Nanobody variants against an HTH gntR-type domain-containing protein

The target is an HTH gntR-type domain-containing protein: MTQTVQRGESLGAQVARVLRQRIVRGELAAGSRITEEALAEEFSVSRGPIRDALVQLSFEKLVEVQRPRGVYIVGLAPDDVDQLYSLRGALEQLALARAMRVEDDDRWAPMAAAVERMGAAADAGDHAAFVAADLEFHSQIYVLADHARLEGAWHQYLPTFAALLEVTINHDEDLHESSGDHVTLMRVMREGTPEAAAEVLAAHLDGARARMLSEISGRG

The starting nanobody, which serves as the first baseline: EVQLLESGGGEVQPGGSLRLSCAASGFTLSRYQMSWYRQAPGKQREWVSVIQTSGNTFYAESVKGRFTISRDNAKNTLYLQMSSLRAEDTAVYYCARIELQKGGILTASWGQGTLVTVKP

Structure prediction before any mutation:
């Protein structure tokens, strides 16, 4: 079973993960100011890890670091969600097209195992396990693509998409429908046409985008 | 016991239409992904269409715009409406329930098939 914590994950990365979740969930309001001192106290860590986390979140455009040492929450606007999913769509469509060239059944086994884990997580009501398996399924599309730069780009955005999926999955109890959607995608990738697989993937990602947009709009 | 019974096949002229039916028993059809496949003489079985539990539908490029998959949940029946039929659509058509088995193996429960012949 693949661990969700990366080997060598720094305290800064761990802090970033928690803060990213809070921002994506809307728990830190856009325009709010935070300080390194307050965060260091809350997380019981030194300022180094906090600064590292804020630099990472600033690159992701979730916070803005200003002079003097003030940090403001940018949040996640509907346009940001649209941009994230359109970018993922472009990357993943290229990955899918290359993955479908793979004829070796053994190369597909990790993707099939991920679908199995999604089904088990749905049966158990285990949202964390479901998110992990969902992301592993999509990661295997990139692995099968045999394109190191594309896989690297996916890994840059993986933490953001993990946070987005955790938000939508926690507010929706239809895990079996989502699990079945991944069975469909895998089946069409294996037995369908490239055009059909591209359409299934596009519909799948558009559904995820729409659900996230709905979550944002519902925060009134 | 899962049973799938296809019907509605027959001979048709080019440009004609047929509606295939697949009566399901032993399970609730709407709770599963359901597909149509076809197999022409001397060829491998090929995927034609799928309807997801959500109701979303997808088609092979060769039939897109001409075939429509649908279901009637009250009758527990899957349909394939075929129009603008061509000689290359001649095949035995199979209804399939798609399953994920233990160990991650994708399998299908199949019907016996129904023959569609489009005259040259």
């Amino acid at each position: 079973m693949t661990q969700t914590v990366q080997r060598g994950e720094s305290l800064g990365a761990q802090v970033a993960r928690v803060l990213r979740q809070r921002i994506v969930r809307g728990e830190l309001a856009a325009g709010s100011r935070i300080t390194e001192e307050a965060l260091a106290e809350e997380f019981s860590v030194s300022r180094g890890p906090i600064r590292d986390a804020l630099v990472q979140l600033s690159f992701e455009k979730l916070v803005e670091v200003q002079r003097p040492r003030g940090v403001y929450i940018v949040g996640l606007a509907p346009d940001d969600v649209d941009q994230l999913y359109s970018l993922r769509g472009a990357l993943e469509q290229l990955a899918l097209a290359r993955a479908m060239r793979v004829e070796d059944d053994d190369r597909w086994a990790p993707m099939a195992a991920a679908v199995e884990r999604m089904g088990a997580a749905a049966d158990a009501g285990d949202h964390a396990a479901f998110v992990a398996a969902d992301l592993e399924f999509h990661s295997q599309i990139y692995v099968l693509a045999d394109h190191a730069r594309l896989e690297g780009a996916w890994h840059q955005y993986l933490p953001t998409f993990a946070a987005l999926l955790e938000v939508t999955i926690n507010h929706d109890e239809d895990l079996h429908e989502s699990s079945g959607d991944h069975v469909t995608l895998m089946r069409v990738m294996r037995e369908g046409t490239p055009e059909a697989a591209a359409e299934v993937l596009a519909a799948h990602l558009d559904g995820a985008r729409a659900r996230m947009l709905s979550e944002i709009s519902g925060r009134g | 016991e899962v049973q799938l019974l296809e019907s509605g096949g027959g001979e048709v002229q080019p440009g004609g239409s047929l509606r295939l039916s697949c009566a399901a028993s032993g399970f609730t059809l709407s709770r599963y992904q359901m597909s149509w496949y076809r197999q022409a003489p001397g060829k491998q079985r090929e995927w034609v269409s799928v309807i997801q539990t959500s109701g979303n539908t997808f088609y092979a490029e060769s039939v897109k715009g001409r075939f429509t998959i649908s279901r009637d949940n009250a009758k527990n029946t899957l349909y394939l409406q075929m129009s603008s039929l061509r000689a290359e659509d001649t095949a035995v058509y199979y209804c399939a329930r798609i399953e994920l088995q233990k160990g991650g193996i994708l399998t299908a429960s199949w019907g016996q098939g129904t023959l569609v012949t489009v005259k040259p």

All structures and binding effects described here come from computation, and none has been measured.

The first mutant is Q52→R/L100→V. The nanobody's Q52, in CDR2, rests on target T184, and its L100, in CDR3, lies against target V115 and E116. Once the pair is introduced, the predicted interaction weakens sharply. The model cannot place the mutant reliably, so no new contacts are available to explain the loss.

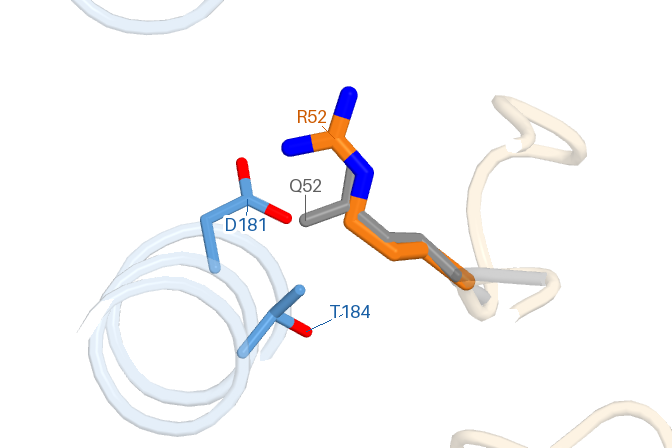
Q52→R laid onto the baseline pose near target D181 and T184, with the old side chain gray, the new one orange and target residues blue. Dashes in these pictures mark polar contacts in a single prediction; only those that persist from model to model count as bonds in the text.

S54→L/I98→E changes a CDR2 serine that grazes target E177 and a CDR3 isoleucine that leans on target R187. According to the model, it greatly decreases binding and leaves the pose uncertain. An acid near arginine is chemically plausible, but its effect cannot be separated from that of the leucine.

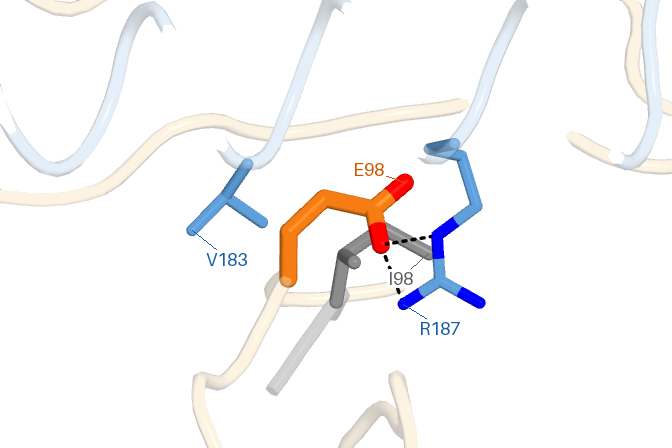
I98→E beside target V183 and R187.

S54→G/A108→M alters two marginal contacts, S54 with target E177 and CDR3 residue A108 with target R187. This mutant is predicted to be a far weaker binder than the baseline, with no dependable pose. Glycine may loosen CDR2, or methionine may lack room.

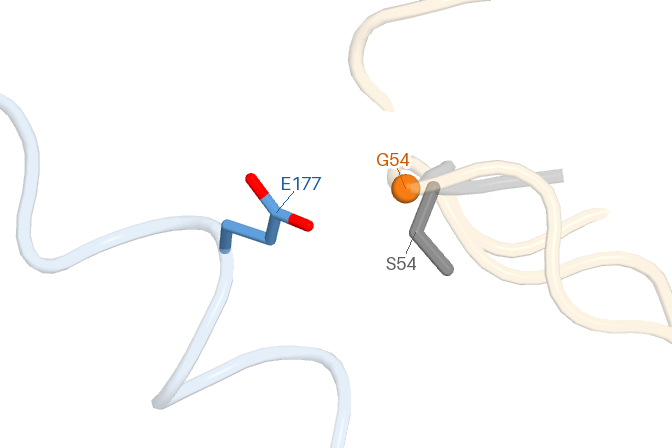
S54→G beside target E177.

S54→T/F58→L pairs the same serine with CDR2 residue F58, whose ring covers target E199, V200 and A203. With these substitutions, the computed interaction becomes much weaker. No pose is resolved, though leucine would probably cover that helical patch less fully.

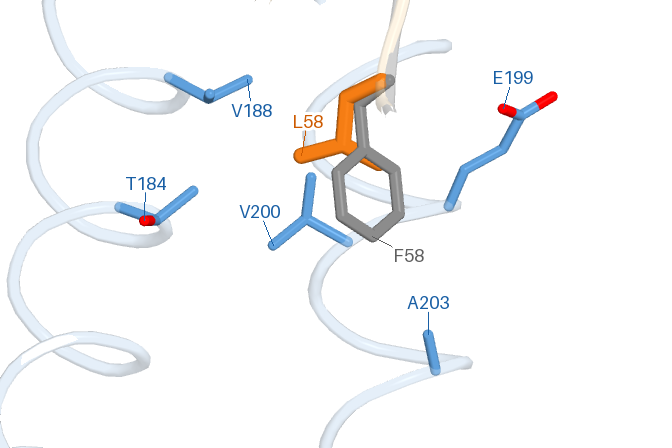
F58→L laid onto the baseline pose among target T184, V188, E199, V200 and A203.

In Q33→H/T107→S, the original CDR1 glutamine hydrogen-bonds to target G180 and T184 and rests against target V183, while the backbone of T107 in CDR3 bonds to target R187. The model indicates decreased binding and gives no firm placement. Histidine may be unable to reproduce the bonds of the flexible amide.

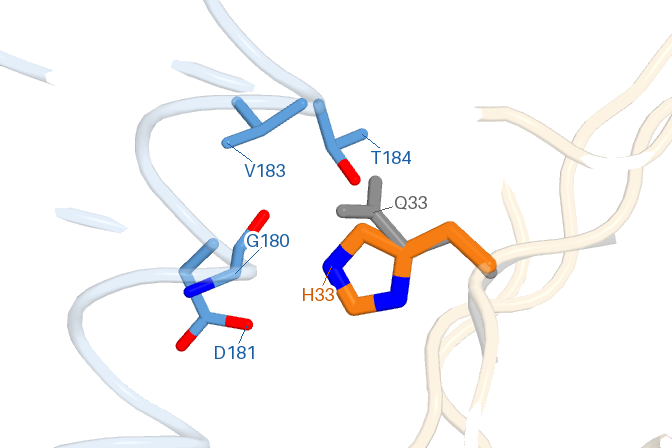
Q33→H with target G180, D181, V183 and T184.

F58→M/L100→F/G103→L/G104→S replaces the ring over target V200, the leucine against target V115, and two CDR3 glycines whose backbones bond to target E116. The mutant is expected to bind far more weakly than the baseline. Its pose is unclear, but side chains in place of the glycines could distort the loop.

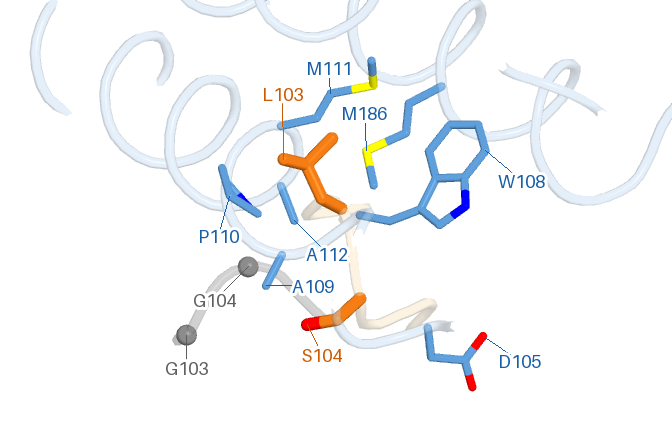
G103→L/G104→S laid onto the baseline pose near target W108, A109, A112 and M186.

T53→S/I98→V trims a methyl group from both T53, a CDR2 residue that brushes target E177, and I98, which meets target R187. Once both are shortened, the predicted interaction weakens. Without a trustworthy pose, the contacts offer no explanation.

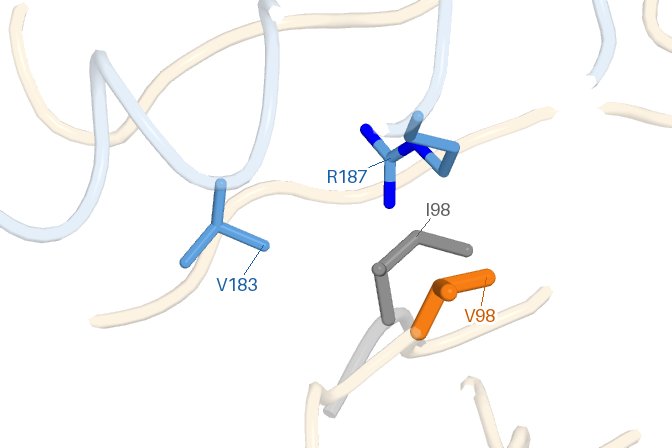
I98→V beside target V183 and R187.

Q33→W/Q52→S replaces both glutamines that contact target T184. In the model, this reduces binding greatly, and no clear arrangement emerges. Tryptophan may crowd the target helix, while serine may be too short to reach it.

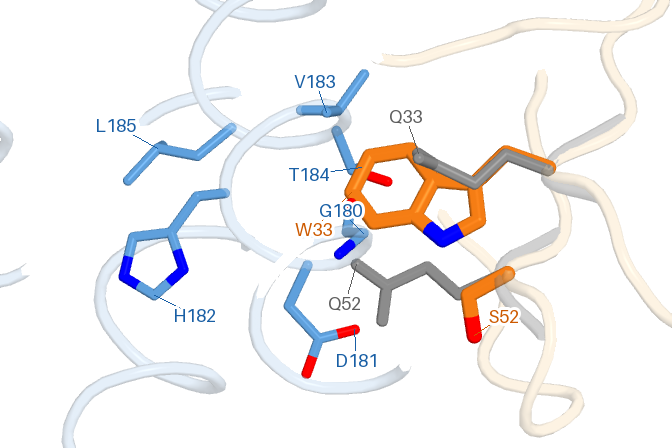
Q33→W/Q52→S laid onto the baseline pose along target G180 to L185.

Q33→H/L100→I exchanges the glutamine bonded to target G180 and T184 and the leucine against target V115 and E116. The mutant is a weaker predicted binder than the baseline and cannot be positioned with confidence. Q33→H has now accompanied two losses, which casts suspicion on it without isolating it.

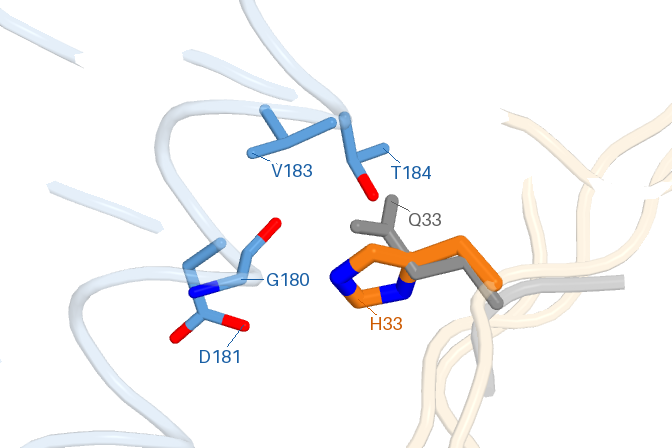
Q33→H near target G180, D181, V183 and T184.

Q52→N/E99→W shortens the amide resting on target T184 and enlarges a CDR3 residue that only skims target R187. With both in place, the modelled interaction weakens greatly. The geometry is unresolved, so lost reach and excess bulk both remain possible causes.

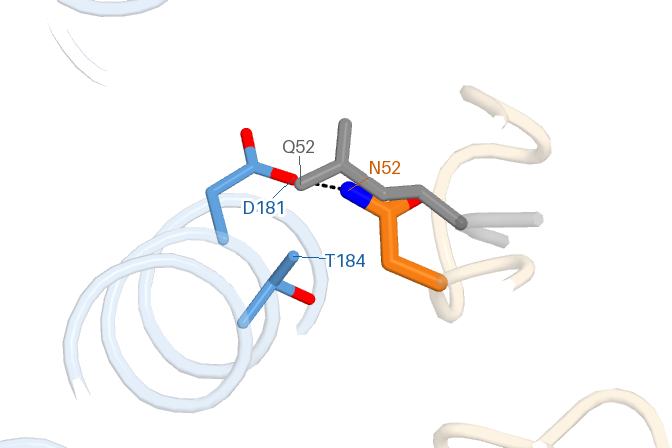
Q52→N beside target D181 and T184.

I98→V/L100→I reshapes the CDR3 side chains that meet target R187 and target V115 and E116, respectively. According to the model, binding increases, and this mutant becomes the baseline. V98 still rests on target R187, I100 keeps the contact with target V115, and the backbone of nanobody E99 gains a hydrogen bond to target R187, perhaps because the loop settles differently. Each substitution appeared earlier in a losing pair, so either their former partners were costly or these two work best together.

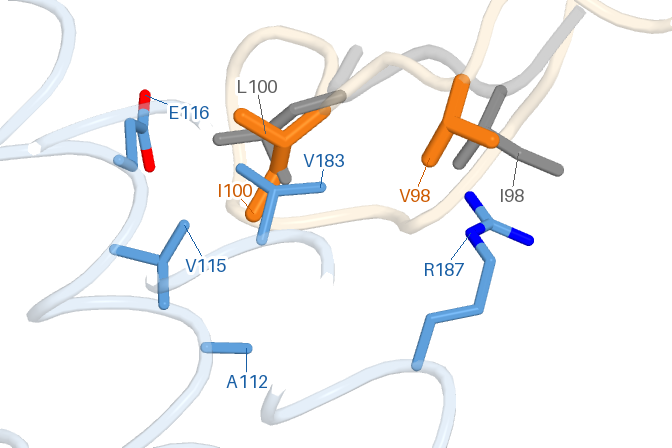
I98→V/L100→I with target A112, V115, E116, V183 and R187.

Q33→H/G104→Y changes the glutamine that now lies on target G180 and bonds to target T184, along with a glycine whose backbone bonds to target E116. It is predicted to be a much weaker binder than the new baseline. No reliable pose results, and either polar contact could be disrupted.

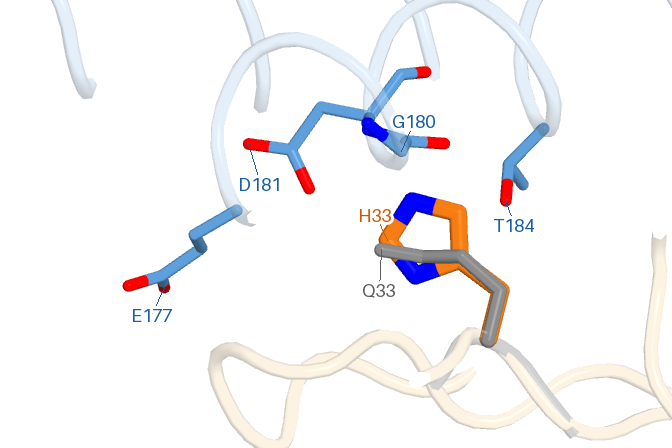
Q33→H among target E177, G180, D181 and T184.

V98→D/K102→H/G104→H/I105→L falls entirely within CDR3. V98 rests on target R187, K102 grazes target E116, G104 bonds to that same glutamate, and I105 has no lasting target contact. Once the four are introduced, the predicted interaction strengthens, and all are carried forward. D98 forms a salt bridge with target R187, and the H102 backbone bonds to target E116, while H104 and L105 make no consistent contact. Framework residue Y37 gains a hydrogen bond to target R187 and I100 reaches target A112, although the E99 and T107 backbones lose their bonds to the arginine. The charge pair is a likely contributor, but it is not tested alone.

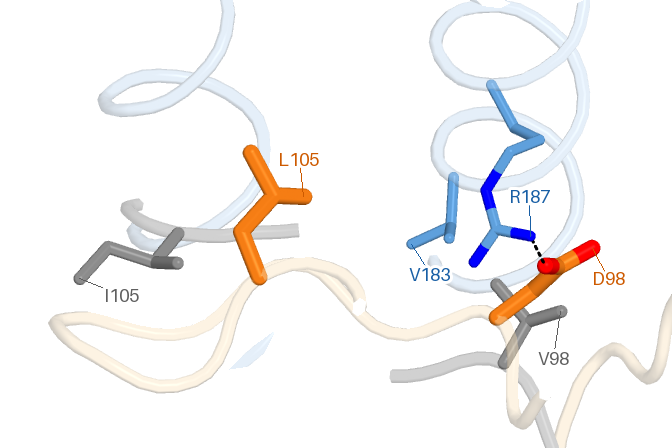
V98→D/I105→L with target V183 and R187.

Q33→H/E99→P/H104→G/L105→Q replaces the glutamine bonded to target G180 and T184, a glutamate that skims target V183 and R187, and two residues without stable contacts. The model shows a large decrease in binding. The nanobody shifts, with H33 bonding to target D181 and the other three new residues making only glancing contact. Despite some new contacts elsewhere, its W47, V50 and F58 lose their packing against target A196, T184 and A203, respectively, which may account for the drop.

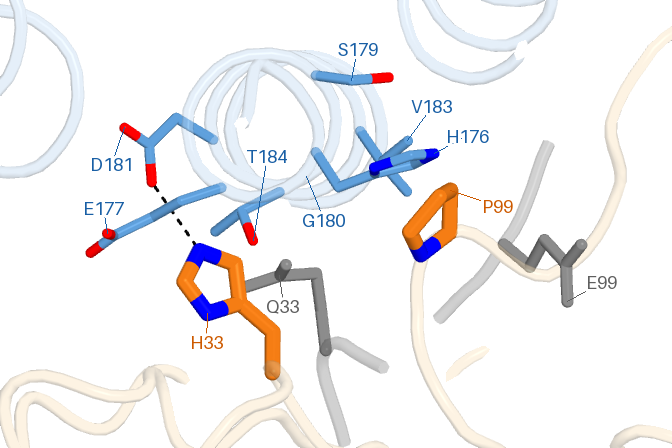
Q33→H/E99→P near target H176, S179, G180, D181, V183 and T184.

I100→G/L106→P removes the side chain lying on target A112 and V115 and changes a CDR3 leucine at the edge of target R187. This mutant is expected to be a far weaker binder than the baseline. The pose moves, with P106 against target R187 and G100 only brushing target V115 and V183. Lost hydrophobic packing is a plausible cause, as is altered loop geometry.

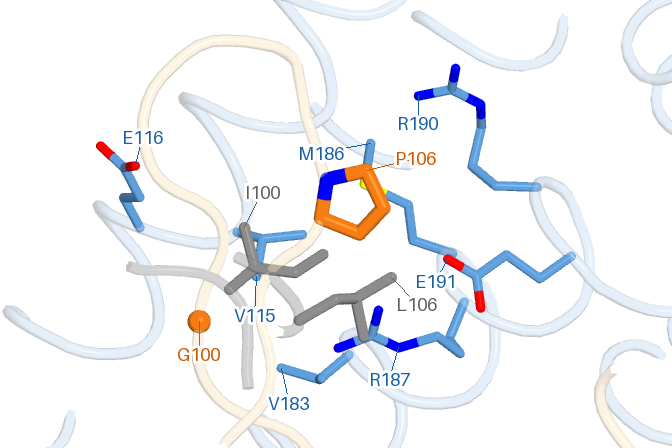
I100→G/L106→P with target V115, E116, V183, M186 and R187.

In R31→N/Q33→Y/H102→R/T107→S, neither R31 in CDR1 nor T107 holds the target in the baseline, whereas Q33 bonds to target G180 and T184 and the H102 backbone bonds to target E116. With these changes, the computed interaction weakens severely. The placement is uncertain, but the result fits the other losses involving a ring at position 33.

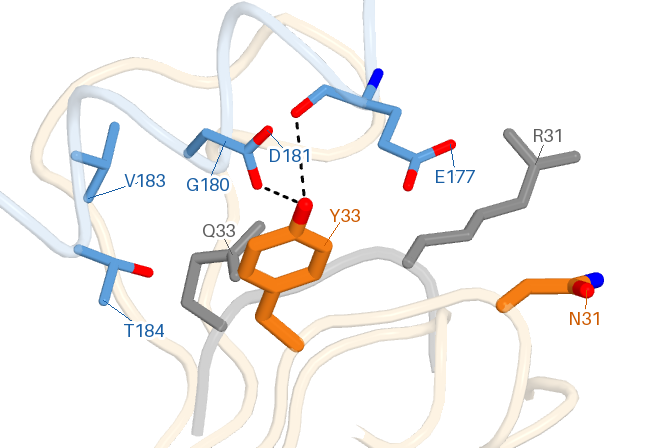
R31→N/Q33→Y with target E177, G180, D181, V183 and T184.

E99→Y/H104→G replaces the glutamate that lightly touches target V183 and R187 and returns the unengaged histidine to glycine. According to the model, binding increases greatly, making this the baseline. Y99 only grazes target V183, but the G104 backbone bonds to target E116 again, and H102 trades its backbone bond to that residue for a side-chain one. L106 now meets target M186 and the T107 backbone regains target R187, while Q33 loses its bond to target T184. Glycine may help CDR3 seat, though the same reversal appeared in an earlier losing mutant and tyrosine may share the credit.

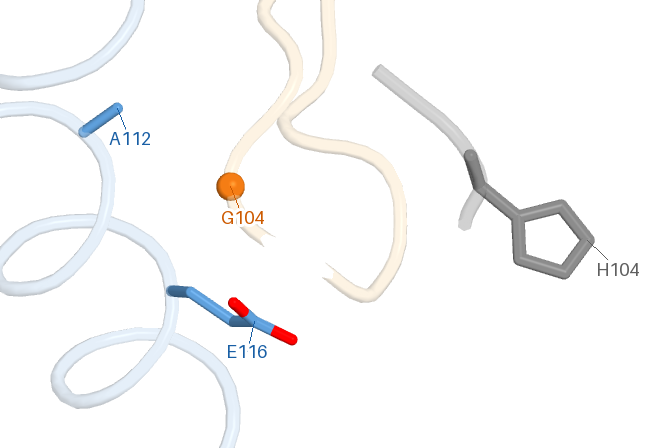
H104→G near target A112 and E116, with the earlier nanobody laid onto the mutant's pose.

D98→Y/L106→K replaces the aspartate paired with target R187 and the leucine against target M186 and R187. The mutant is predicted to bind much more weakly than the baseline. Y98 lies on target V183 and R187 without a salt bridge, and K106 bonds to the arginine through its backbone. Nanobody Y37 switches from target R187 to E191, and G104 loses its bond to target E116. Removing an acid and adding a positive charge beside the arginine is probably unfavorable.

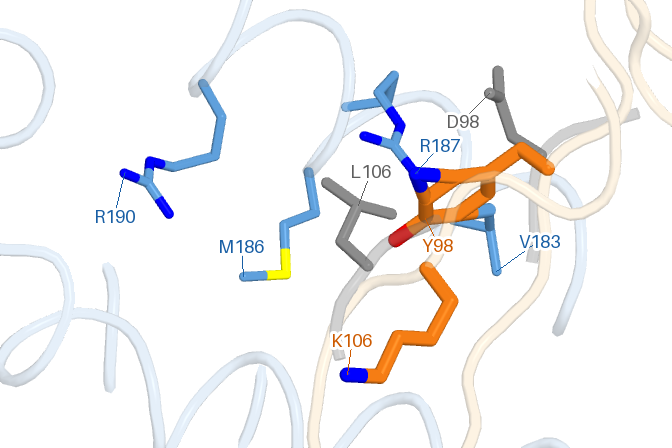
D98→Y/L106→K with target V183, M186, R187 and R190.

The best design overall is the E99→Y/H104→G mutant, which differs from the start by I98→D/E99→Y/L100→I/K102→H/I105→L and is predicted to bind far better than it: EVQLLESGGGEVQPGGSLRLSCAASGFTLSRYQMSWYRQAPGKQREWVSVIQTSGNTFYAESVKGRFTISRDNAKNTLYLQMSSLRAEDTAVYYCARDYIQHGGLLTASWGQGTLVTVKP

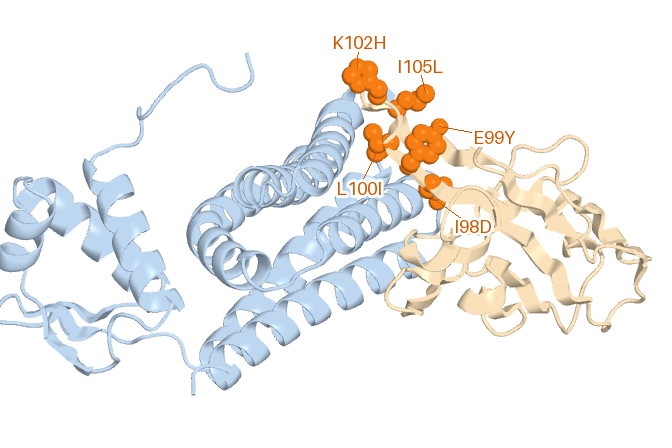
The final complex, with the target pale blue, the nanobody pale orange and side chains that differ from the start as orange spheres.

The predictions favor a CDR3 that engages target R187 and E116 together. Around the arginine, this means a short acid at nanobody position 98 and a hydrophobic side chain at 106, supported by Y37 and the T107 backbone. The glutamate takes hydrogen bonds from H102 and the backbones of G103 and G104, while a branched aliphatic residue at 100 covers target A112 and V115. Outside CDR3, the favored design keeps Q33 and Q52, both now bonded to target D181. It also keeps W47 against target V188, G192 and A196, F58 against target E199, V200 and A203, and K64 paired with target E199.

The predictions disfavor mutants with a ring at nanobody position 33, a replacement for Q52, S54 or F58, glycine at 100, or proline or lysine at 106. Because every mutant combines substitutions, these preferences are inferences. Together they point to amides along target G180 to T184, aromatic cover for the neighboring hydrophobic patch, an acid at target R187 and a glycine-rich loop at target E116.